The target is a DNA-deoxyinosine glycosylase from Enterococcaceae, possibly a single domain of it.

Target sequence: MKKGLDPIFNQDTNILVLGSAPSEQSLKKQQYYGNNGNQFWKMLFNYYNVPFETDYNKRVNFLLDHHIGLWDVYHLFEREGSLDTSFKTVELNDFSQILTQADIKLIITNGKKAYDEVINNQLFPEIKIVPCISTSGAANGQMEKRKMQWEEALEMVDKEF

Starting minibinder: DRAARIRRAMRRLRAQFRRESAALYKRYFANGGGNLRKYARQDQRLRKRFRRRFRRLRRRLRQ

The predicted pose of the binder on its target:
Amino acid sequence: MKKGLDPIFNQDTNILVLGSAPSEQSLKKQQYYGNNGNQFWKMLFNYYNVPFETDYNKRVNFLLDHHIGLWDVYHLFEREGSLDTSFKTVELNDFSQILTQADIKLIITNGKKAYDEVINNQLFPEIKIVPCISTSGAANGQMEKRKMQWEEALEMVDKEF
Amino acid sequence: DRAARIRRAMRRLRAQFRRESAALYKRYFANGGGNLRKYARQDQRLRKRFRRRFRRLRRRLRQ
């Protein structure tokens, strides 16, 4: 059994980006989306049209300044490798922790596994869910479509908050 | 027997919800993901309808 990362948020967070579980490299680094092929951070900085930040803690501060938090669906999990299709045993995080401390208005699911868990287990029943193609390198064959989806999701946030 | 019938109805409702959710997801993503706002509204309505129906069955199960 492996343990997922702690959530990143503060009291001003209104948007939660929710994946399924961290990759092995992300666990090793203890950093969200820390594997080399993942496009989340590059996409985020490109969307806001600012220079990419190489320091992880500064990237997290930038994210929080834009009222965006990070977490995953799985608290405990057993997986063969790092692919979302290889999960064996899972325990979900307790989302009351974040919902009682921040006014979360939108959930963006990063990848289909996270989306399926949210829908099938009725997570966040009162909050809008926006599914996006995974930022994982495994989904890089859909780069243009993924870019458009994430930009649309972030644009929705900017216009409504 | 009564409880078993209600539990079967709850399982069927979950299966229906999963099918409808999957169909909604496919319609949006099969065409390149346009109109995310419309998807979000339809998804929210579908989830609310399911919750209402499911709570009704759960209440009946307790009776």
């Amino acid at each position: 059994m492996k343990k997922g990362l702690d959530p990143i948020f503060n009291q001003d967070t209104n948007i939660l980006v929710l994946g399924s579980a961290p990759s092995e490299q992300s666990l090793k680094k203890q950093q969200y989306y820390g594997n080399n092929g993942n496009q989340f951070w590059k996409m985020l900085f490109n969307y806001y049209n600012v220079p990419f930040e190489t320091d992880y803690n500064k990237r997290v501060n930038f994210l929080l300044d834009h009222h965006i938090g990070l977490w995953d669906v799985y608290h405990l999990f057993e997986r063969e490798g790092s692919l979302d299709t290889s999960f064996k045993t899972v325990e979900l995080n307790d989302f009351s922790q974040i919902l009682t401390q921040a006014d979360i208005k939108l959930i963006i699911t990063n990848g289909k596994k996270a989306y399926d868990e949210v829908i099938n287990n009725q997570l966040f029943p009162e909050i809008k869910i926006v599914p996006c193609i995974s930022t994982s390198g495994a989904a890089n064959g859909q780069m243009e479509k993924r870019k458009m989806q994430w930009e649309e999701a972030l644009e929705m946030v900017d216009k409504e908050f | 027997d009564r409880a078993a019938r209600i539990r079967r109805a709850m399982r069927r409702l979950r299966a229906q919800f999963r099918r409808e959710s999957a169909a909604l997801y496919k319609r949006y993503f099969a065409n390149g993901g346009g109109n995310l706002r419309k998807y979000a509204r339809q998804d929210q309505r579908l989830r609310k309808r399911f919750r209402r129906r499911f709570r009704r069955l759960r209440r009946r199960l307790r009776q």

Nothing here was measured in an experiment; all structures and effects on binding are computational predictions.

## Mutant 1: Y39→D

Y39, in the binder's second helix, hydrogen-bonds to the target's Y115 and rests against Y115 and P131. The mutant ranks worse than the starting design, which remains the template (the best design so far). It has no reliable modelled placement. Aspartate probably falls short of Y115 and puts a charge where a ring covered nonpolar surface.

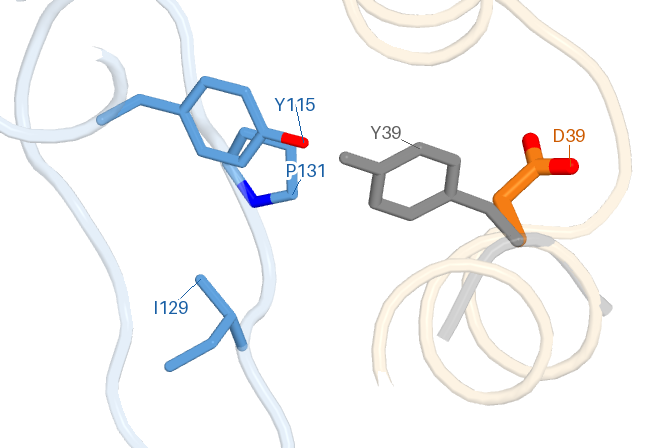
Y39→D beside target Y115, I129 and P131, with the old side chain gray, the new one orange and target residues blue. Here and below, any dashes link polar atoms that lie close in one sampled model; the description keeps to bonds found in a majority of the models.

## Mutant 2: Y39→V + A40→W + Q44→E + R51→K

Along helix 2, Y39 contacts target Y115 and P131, A40 grazes I129 and V130, and Q44 brushes E126 through K128. R51 lies against P125 and forms a salt bridge with E126. The combination is predicted to be damaging and is dropped. Its docking is uncertain. Losing the tyrosine or crowding position 40 could be responsible, but the effects cannot be separated.

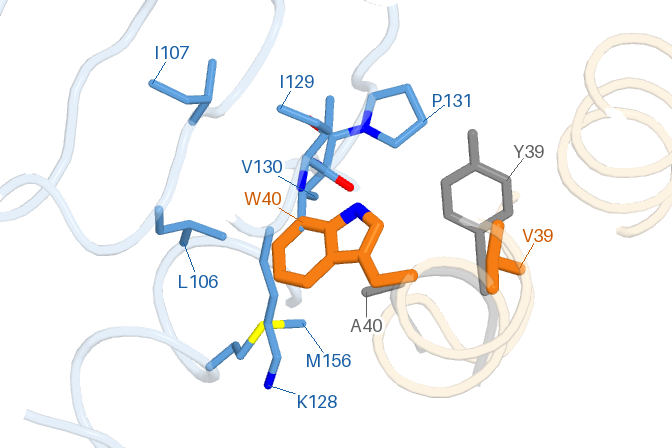
A40→W and Y39→V, overlaid on the template's pose, near target K128, I129, V130 and P131.

## Mutant 3: R18→E

R18, in helix 1, makes only glancing contact with the target's N120. The charge reversal is predicted to be tolerated, ranking about level with the template, and is not kept. E18 settles against N120. That neighbor is polar but neutral, which may explain why either charge serves.

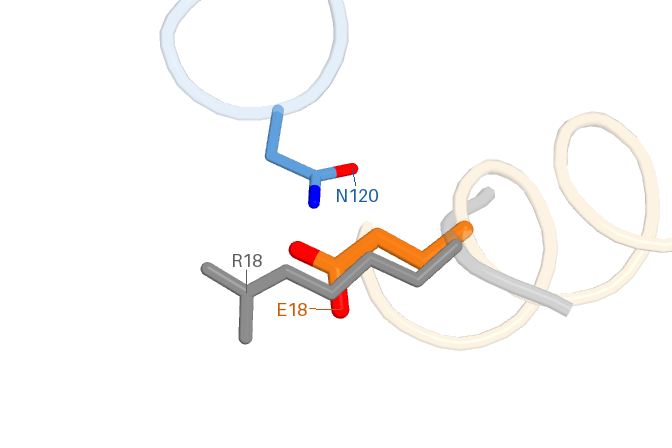
R18→E next to target N120.

## Mutant 4: F17→M + R37→Q + Y39→E + A40→S

In helix 1, F17 leans on target I119. In helix 2, R37 pairs with E160, Y39 contacts Y115 and P131, and A40 skims I129 and V130. This mutant ranks worse, so the template stands. No dependable complex emerges. An acid at position 39 echoes mutant 1, although losing F17's ring or R37's charge may also contribute.

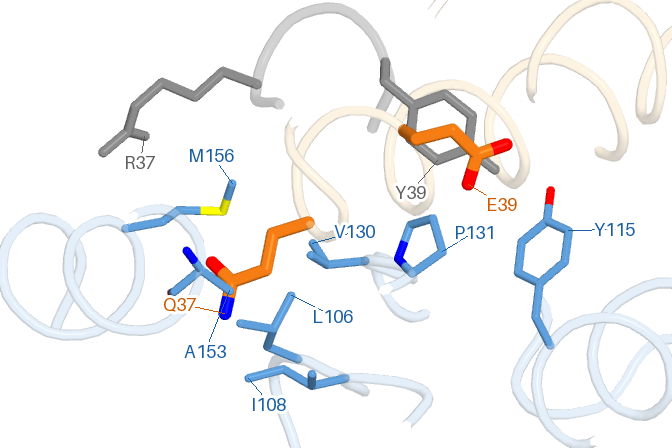
Y39→E and R37→Q, overlaid on the template's pose, with target Y115, V130, P131 and M156.

## Mutant 5: F17→A

The binder's F17 sets its ring against I119, on a target helix. Trimming it to a methyl group is predicted to be damaging, and phenylalanine stays. The mutant's position on the target is unresolved. Alanine is probably too small to cover the isoleucine, suggesting that this hydrophobic contact helps seat helix 1.

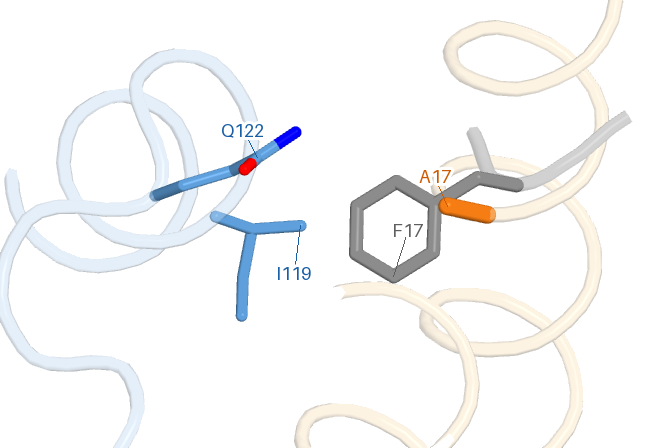
F17→A near target I119 and Q122.

## Mutant 6: F17→M + Y25→R + D43→N + R47→E

F17 touches target I119, while Y25, further along helix 1, lies against K112, Y115 and P131. In helix 2, D43 lightly touches Y115, I119 and I129, and R47 rests on I129 and hydrogen-bonds to the backbone of F124 and I127. The set ranks worse and is discarded, with no trustworthy pose. Arginine beside K112 may be repelled, and glutamate cannot donate R47's hydrogen bonds, but neither change is isolated.

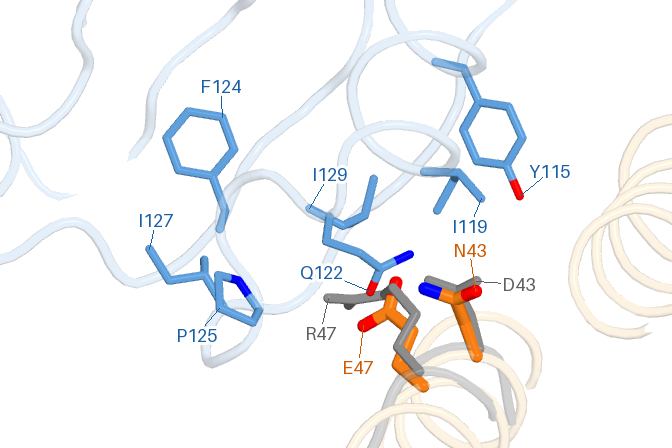
R47→E and D43→N, overlaid on the template's pose, among target Y115, I119, F124, I127 and I129.

## Mutant 7: F17→Y

This mutation adds a hydroxyl to the binder ring that meets target I119. It ranks about the same, and the template is unchanged. The pose is too uncertain to assign contacts. Still, the contrast with alanine suggests that aromatic bulk is what matters here.

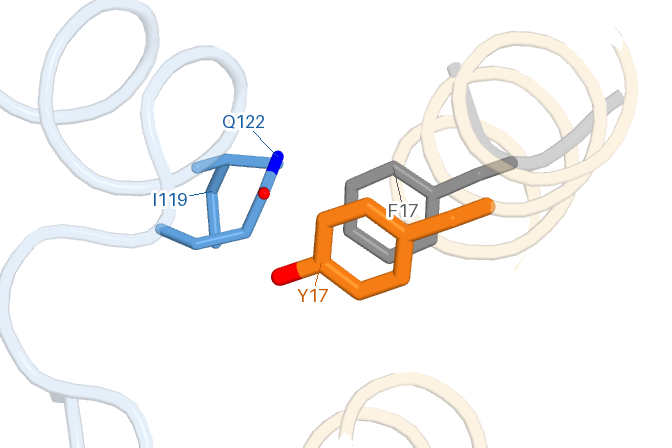
F17→Y near target I119 and Q122.

## Mutant 8: R41→E

R41, in helix 2, has no persistent contact with the target. The switch to glutamate is predicted to be advantageous, and this mutant becomes the template. E41 has no lasting partner either, so contacts do not explain the gain. One possibility is that an acid eases charge repulsion within this arginine-rich binder.

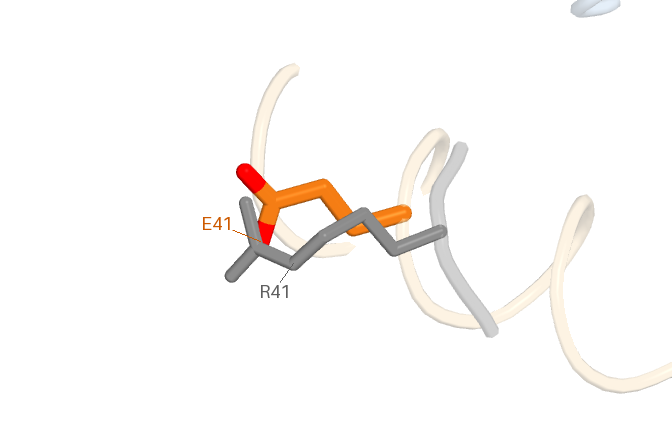
R41→E, with no target residue close enough to be drawn.

## Mutant 9: F29→Y

F29, late in helix 1, sits against the target's P131 and Q149. Against the new template, tyrosine ranks worse and is not retained. Y29 instead touches I133 and hydrogen-bonds to Q142, while the binder's Y39 gains contact with Y115. The hydroxyl may draw the ring into a less favorable position; a new hydrogen bond does not guarantee a better design.

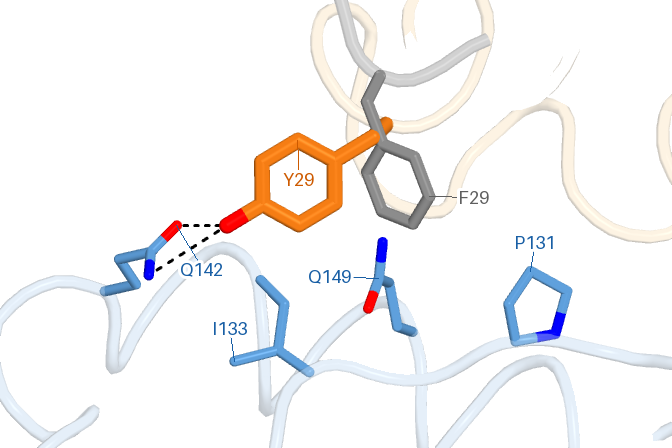
F29→Y among target P131, I133, Q142 and Q149.

## Mutant 10: S21→W + R37→I + Y39→W + D43→Y

S21 in helix 1 and D43 in helix 2 both graze target Y115 and I119, and D43 also reaches I129. R37 has a salt bridge to E160 and a backbone hydrogen bond to E152. Y39 hydrogen-bonds to Y115 and covers P131. The set is predicted to be severely damaging and is dropped. It cannot be placed with confidence, plausibly because so many large rings overfill the space around Y115.

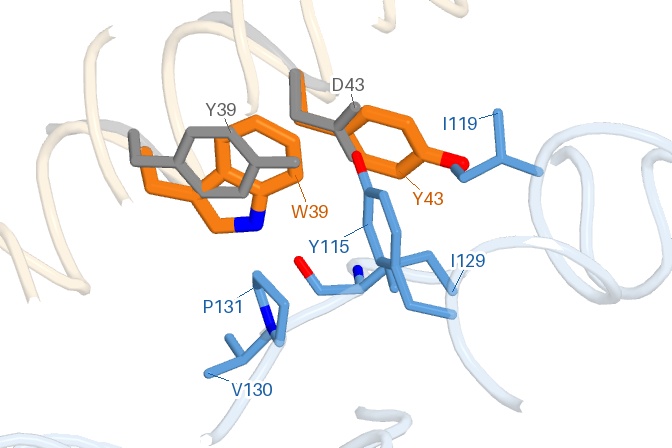
D43→Y and Y39→W, overlaid on the template's pose, with target Y115, I119, I129 and P131.

## Mutant 11: A40→K

In the current template, A40 of helix 2 sits against the target's K128. Lysine here ranks far worse, so alanine remains. No convincing pose is found. The likely trouble is a long, positive side chain forced into a close-fitting spot beside another lysine.

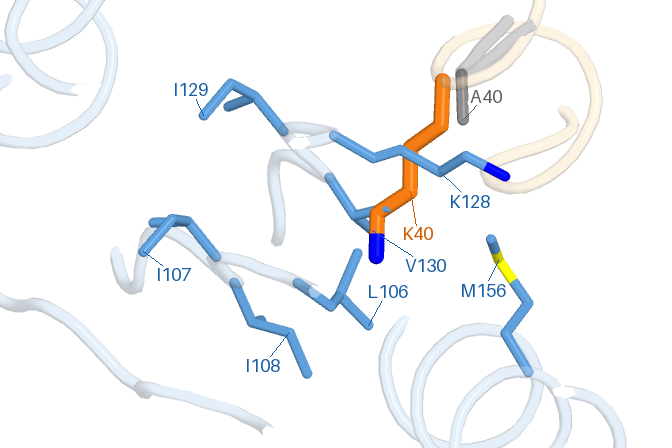
A40→K, overlaid on the template's pose, near target K128, I129 and V130.

## Mutant 12: R47→Q

R47 reaches from helix 2 to the target backbone at F124 and I127, hydrogen-bonding there while lying on I129. Glutamine is predicted to be strongly damaging and is not adopted. The mutant's placement is unreliable. The shorter, neutral side chain probably cannot reproduce arginine's hold on the loop, on which this template seems to depend.

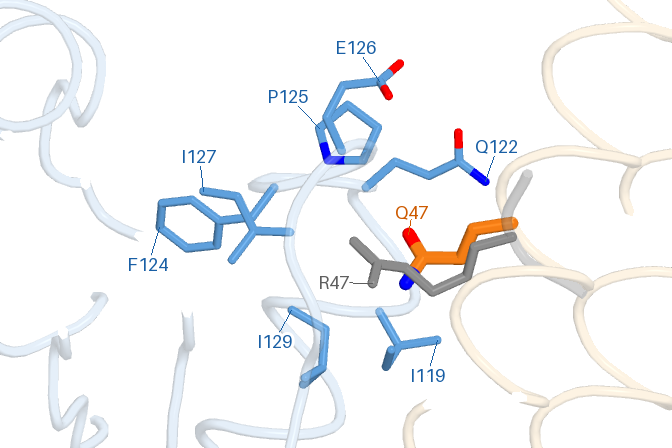
R47→Q near target Q122, F124, I127 and I129.

## Mutant 13: R47→L

Leucine now replaces the same arginine, with its bonds to the target's F124 and I127 backbone and its contact with I129. The result ranks far worse, leaving the template as it is. Docking is again uncertain. Leucine might suit I129, but it offers the backbone no hydrogen bond, and hydrophobicity alone appears insufficient.

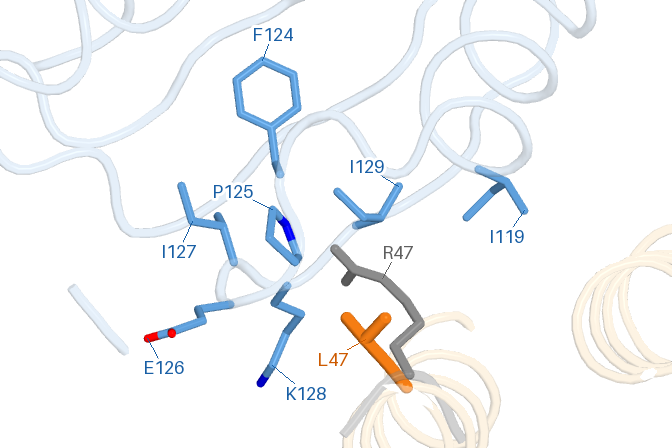
R47→L, overlaid on the template's pose, near target F124, I127 and I129.

## Mutant 14: S21→Y + Y28→H + G34→Y + D43→S

All the original residues touch the target only lightly: S21 at Y115 and I119, Y28 at Q149 and E152, the loop residue G34 at E152, and D43 at Y115, I119 and I129. Together the mutations rank worse, and none is kept. Without a secure pose, the cause is open. Tyrosine could crowd position 21, or replacing glycine could strain the turn between the binder's helices.

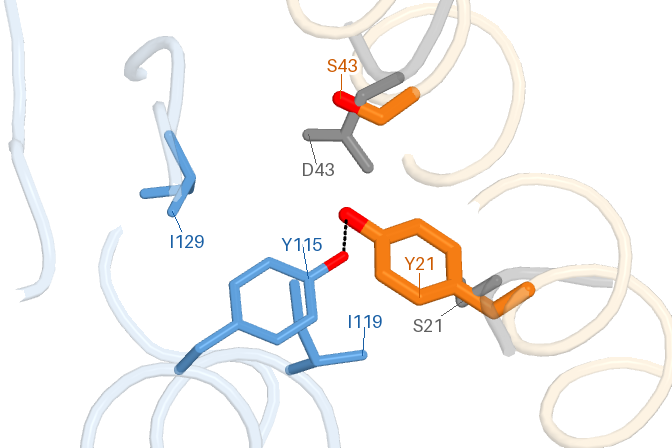
S21→Y and D43→S near target Y115, I119 and I129.

## Mutant 15: Q44→F

Q44, in helix 2, rests on the target's K128. Phenylalanine is predicted to be highly advantageous and joins E41 in the template. The ring spreads across E126, I127 and K128, and the binder's L36 picks up contact with Q149. Although this target loop carries charges, its backbone and side-chain methylenes probably offer a good surface for a flat ring.

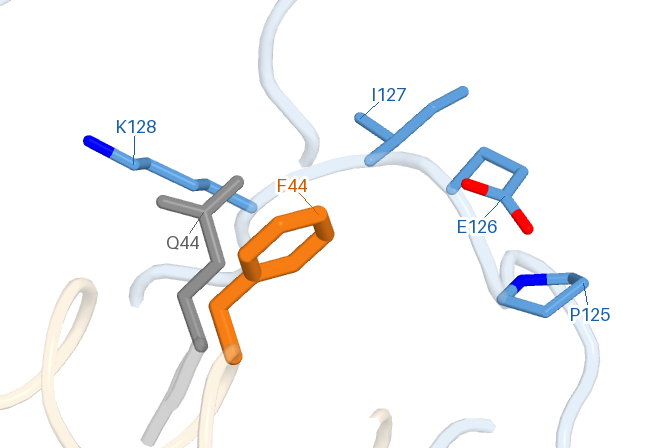
Q44→F beside target P125, E126, I127 and K128.

## Mutant 16: R18→G + Y25→S + A40→Y + R47→V

In the template, R18 touches target N120, Y25 contacts K112, Y115 and P131, and A40 meets K128. R47 bonds to the F124 and I127 backbone and lies on I129. The mutant ranks far worse and is set aside, its docking unresolved. It strips side-chain contacts from both helices, adds bulk at position 40 and introduces a glycine that may loosen helix 1. Any of these could contribute.

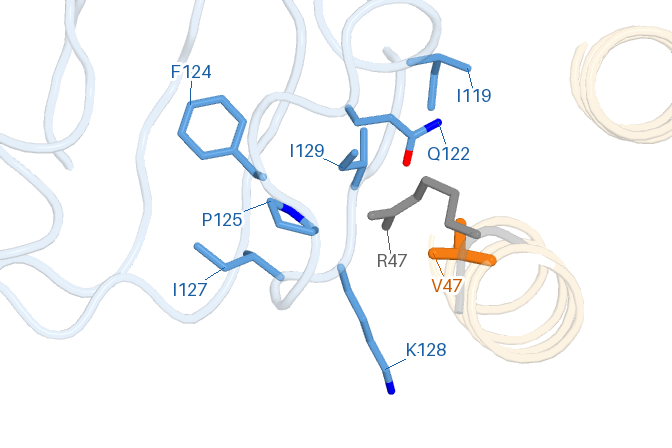
R47→V, overlaid on the template's pose, near target F124, I127 and I129.

## Mutant 17: R47→Q

This mutation returns with F44 in place, where R47 still holds the backbone of target F124 and I127 and touches I129. Once more it is predicted to be strongly damaging, and arginine stays. This time a pose is resolved, with Q47 lying against Q122 and hydrogen-bonding to it. That exchange alone apparently does not repay the lost loop contacts.

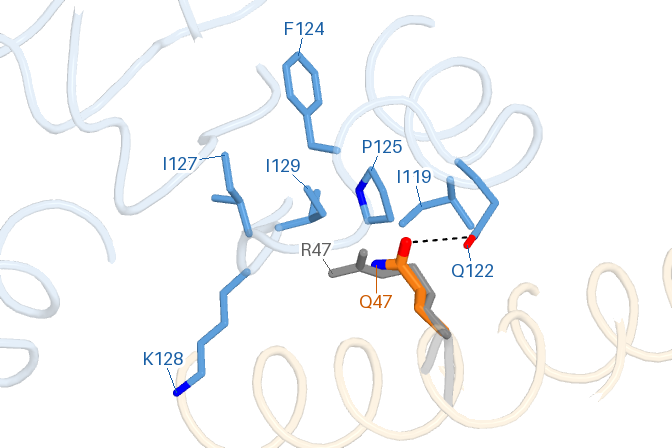
R47→Q among target Q122, F124, I127 and I129.

## Mutant 18: F29→Q + A40→G + F44→H + R51→Q

F29 touches target P131, A40 meets K128, and F44 covers E126 through K128. R51 lies on P125, bonds to its backbone and pairs with E126. The combination ranks far worse and is not carried forward. No reliable pose results. Making both phenylalanines polar may weaken packing, while glycine may destabilize helix 2, though the individual costs are unknown.

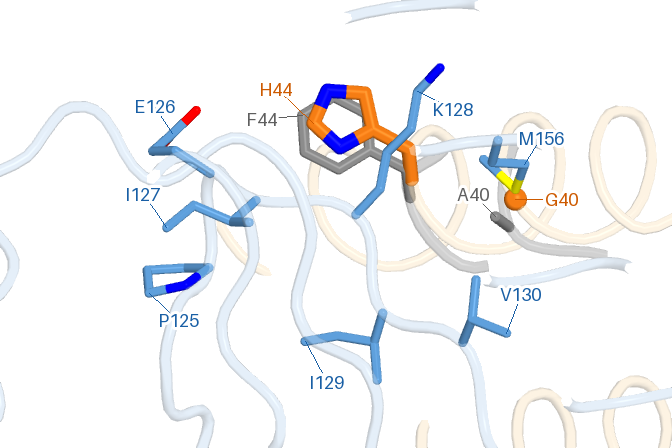
F44→H and A40→G near target E126, I127, K128 and V130.

## Mutant 19: R14→K + S21→N + Y28→W + R47→Q

In helix 1, R14 and Y28 have no consistent target contact in this template, and S21 just reaches Y115 and I119. In helix 2, R47 bonds to the F124 and I127 backbone and rests on I129. The mutant ranks better, and all its mutations are kept.

N21 hydrogen-bonds to Y115 and touches I119, W28 lies on P131, Q47 bonds to Q122, and K14 remains without a partner. The binder's F29 moves from P131 to I133, and its loop residues G33 and N35 gain backbone hydrogen bonds to Q149 and E152. F17 loses a contact with Q122, and R51 loses its salt bridge to E126. Since R47→Q alone ranks far worse, the accompanying changes probably compensate, perhaps by seating helix 1 and the loop more firmly. No single mutation can be credited.

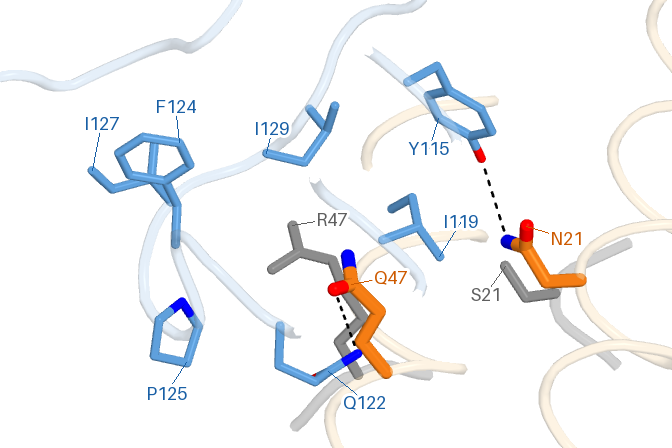
R47→Q and S21→N with target Y115, I119, Q122 and I127.

## The resulting design

Mutant 19 is the best design overall. It carries R14→K + S21→N + Y28→W + R41→E + Q44→F + R47→Q, ranks far better than the start and has a confidently predicted interface.

Final sequence: DRAARIRRAMRRLKAQFRRENAALYKRWFANGGGNLRKYAEQDFRLQKRFRRRFRRLRRRLRQ

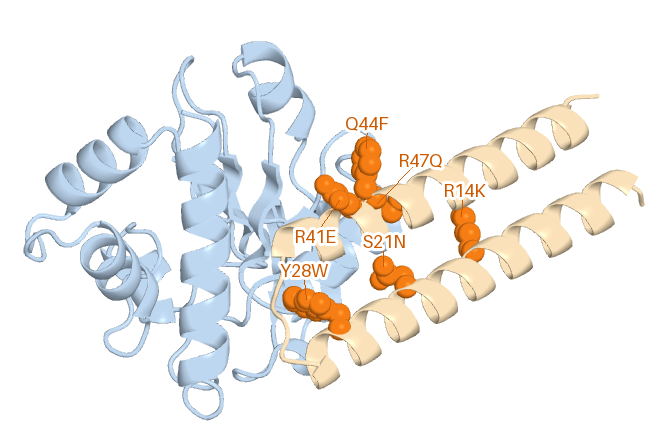
The final complex, with the target pale blue, the binder pale orange and side chains that differ from the start as orange spheres.

## What the predictions favor

The predictions favor aromatic cover for the target's Y115, I119 and P131. Binder position 17 suits phenylalanine or tyrosine, and Y39 supplies both a ring and a hydrogen bond to Y115. Y25 and W28 also cover P131, while N21 and D43 hydrogen-bond to Y115, although none of these is tested alone. Position 29 prefers phenylalanine to tyrosine.

On the target's E126–K128 loop, phenylalanine at binder position 44 gives the largest predicted gain from a single mutation. Nearby, alanine suits position 40 and glutamate suits 41, which pairs with K128 in the final model. Position 47 favors arginine unless other changes support glutamine, as they appear to in mutant 19. The unmutated L36 lies against V130, Q149, E152 and A153, and F50 against Q122, so both are sensible to preserve. Position 18 accepts either charge.

The changes to avoid are alanine at 17, aspartate at 39, lysine at 40, and glutamine or leucine at 47 on their own. Large rings at 21, 40 or 43 appear only in combinations that rank worse, so they are suspect, though not individually ruled out.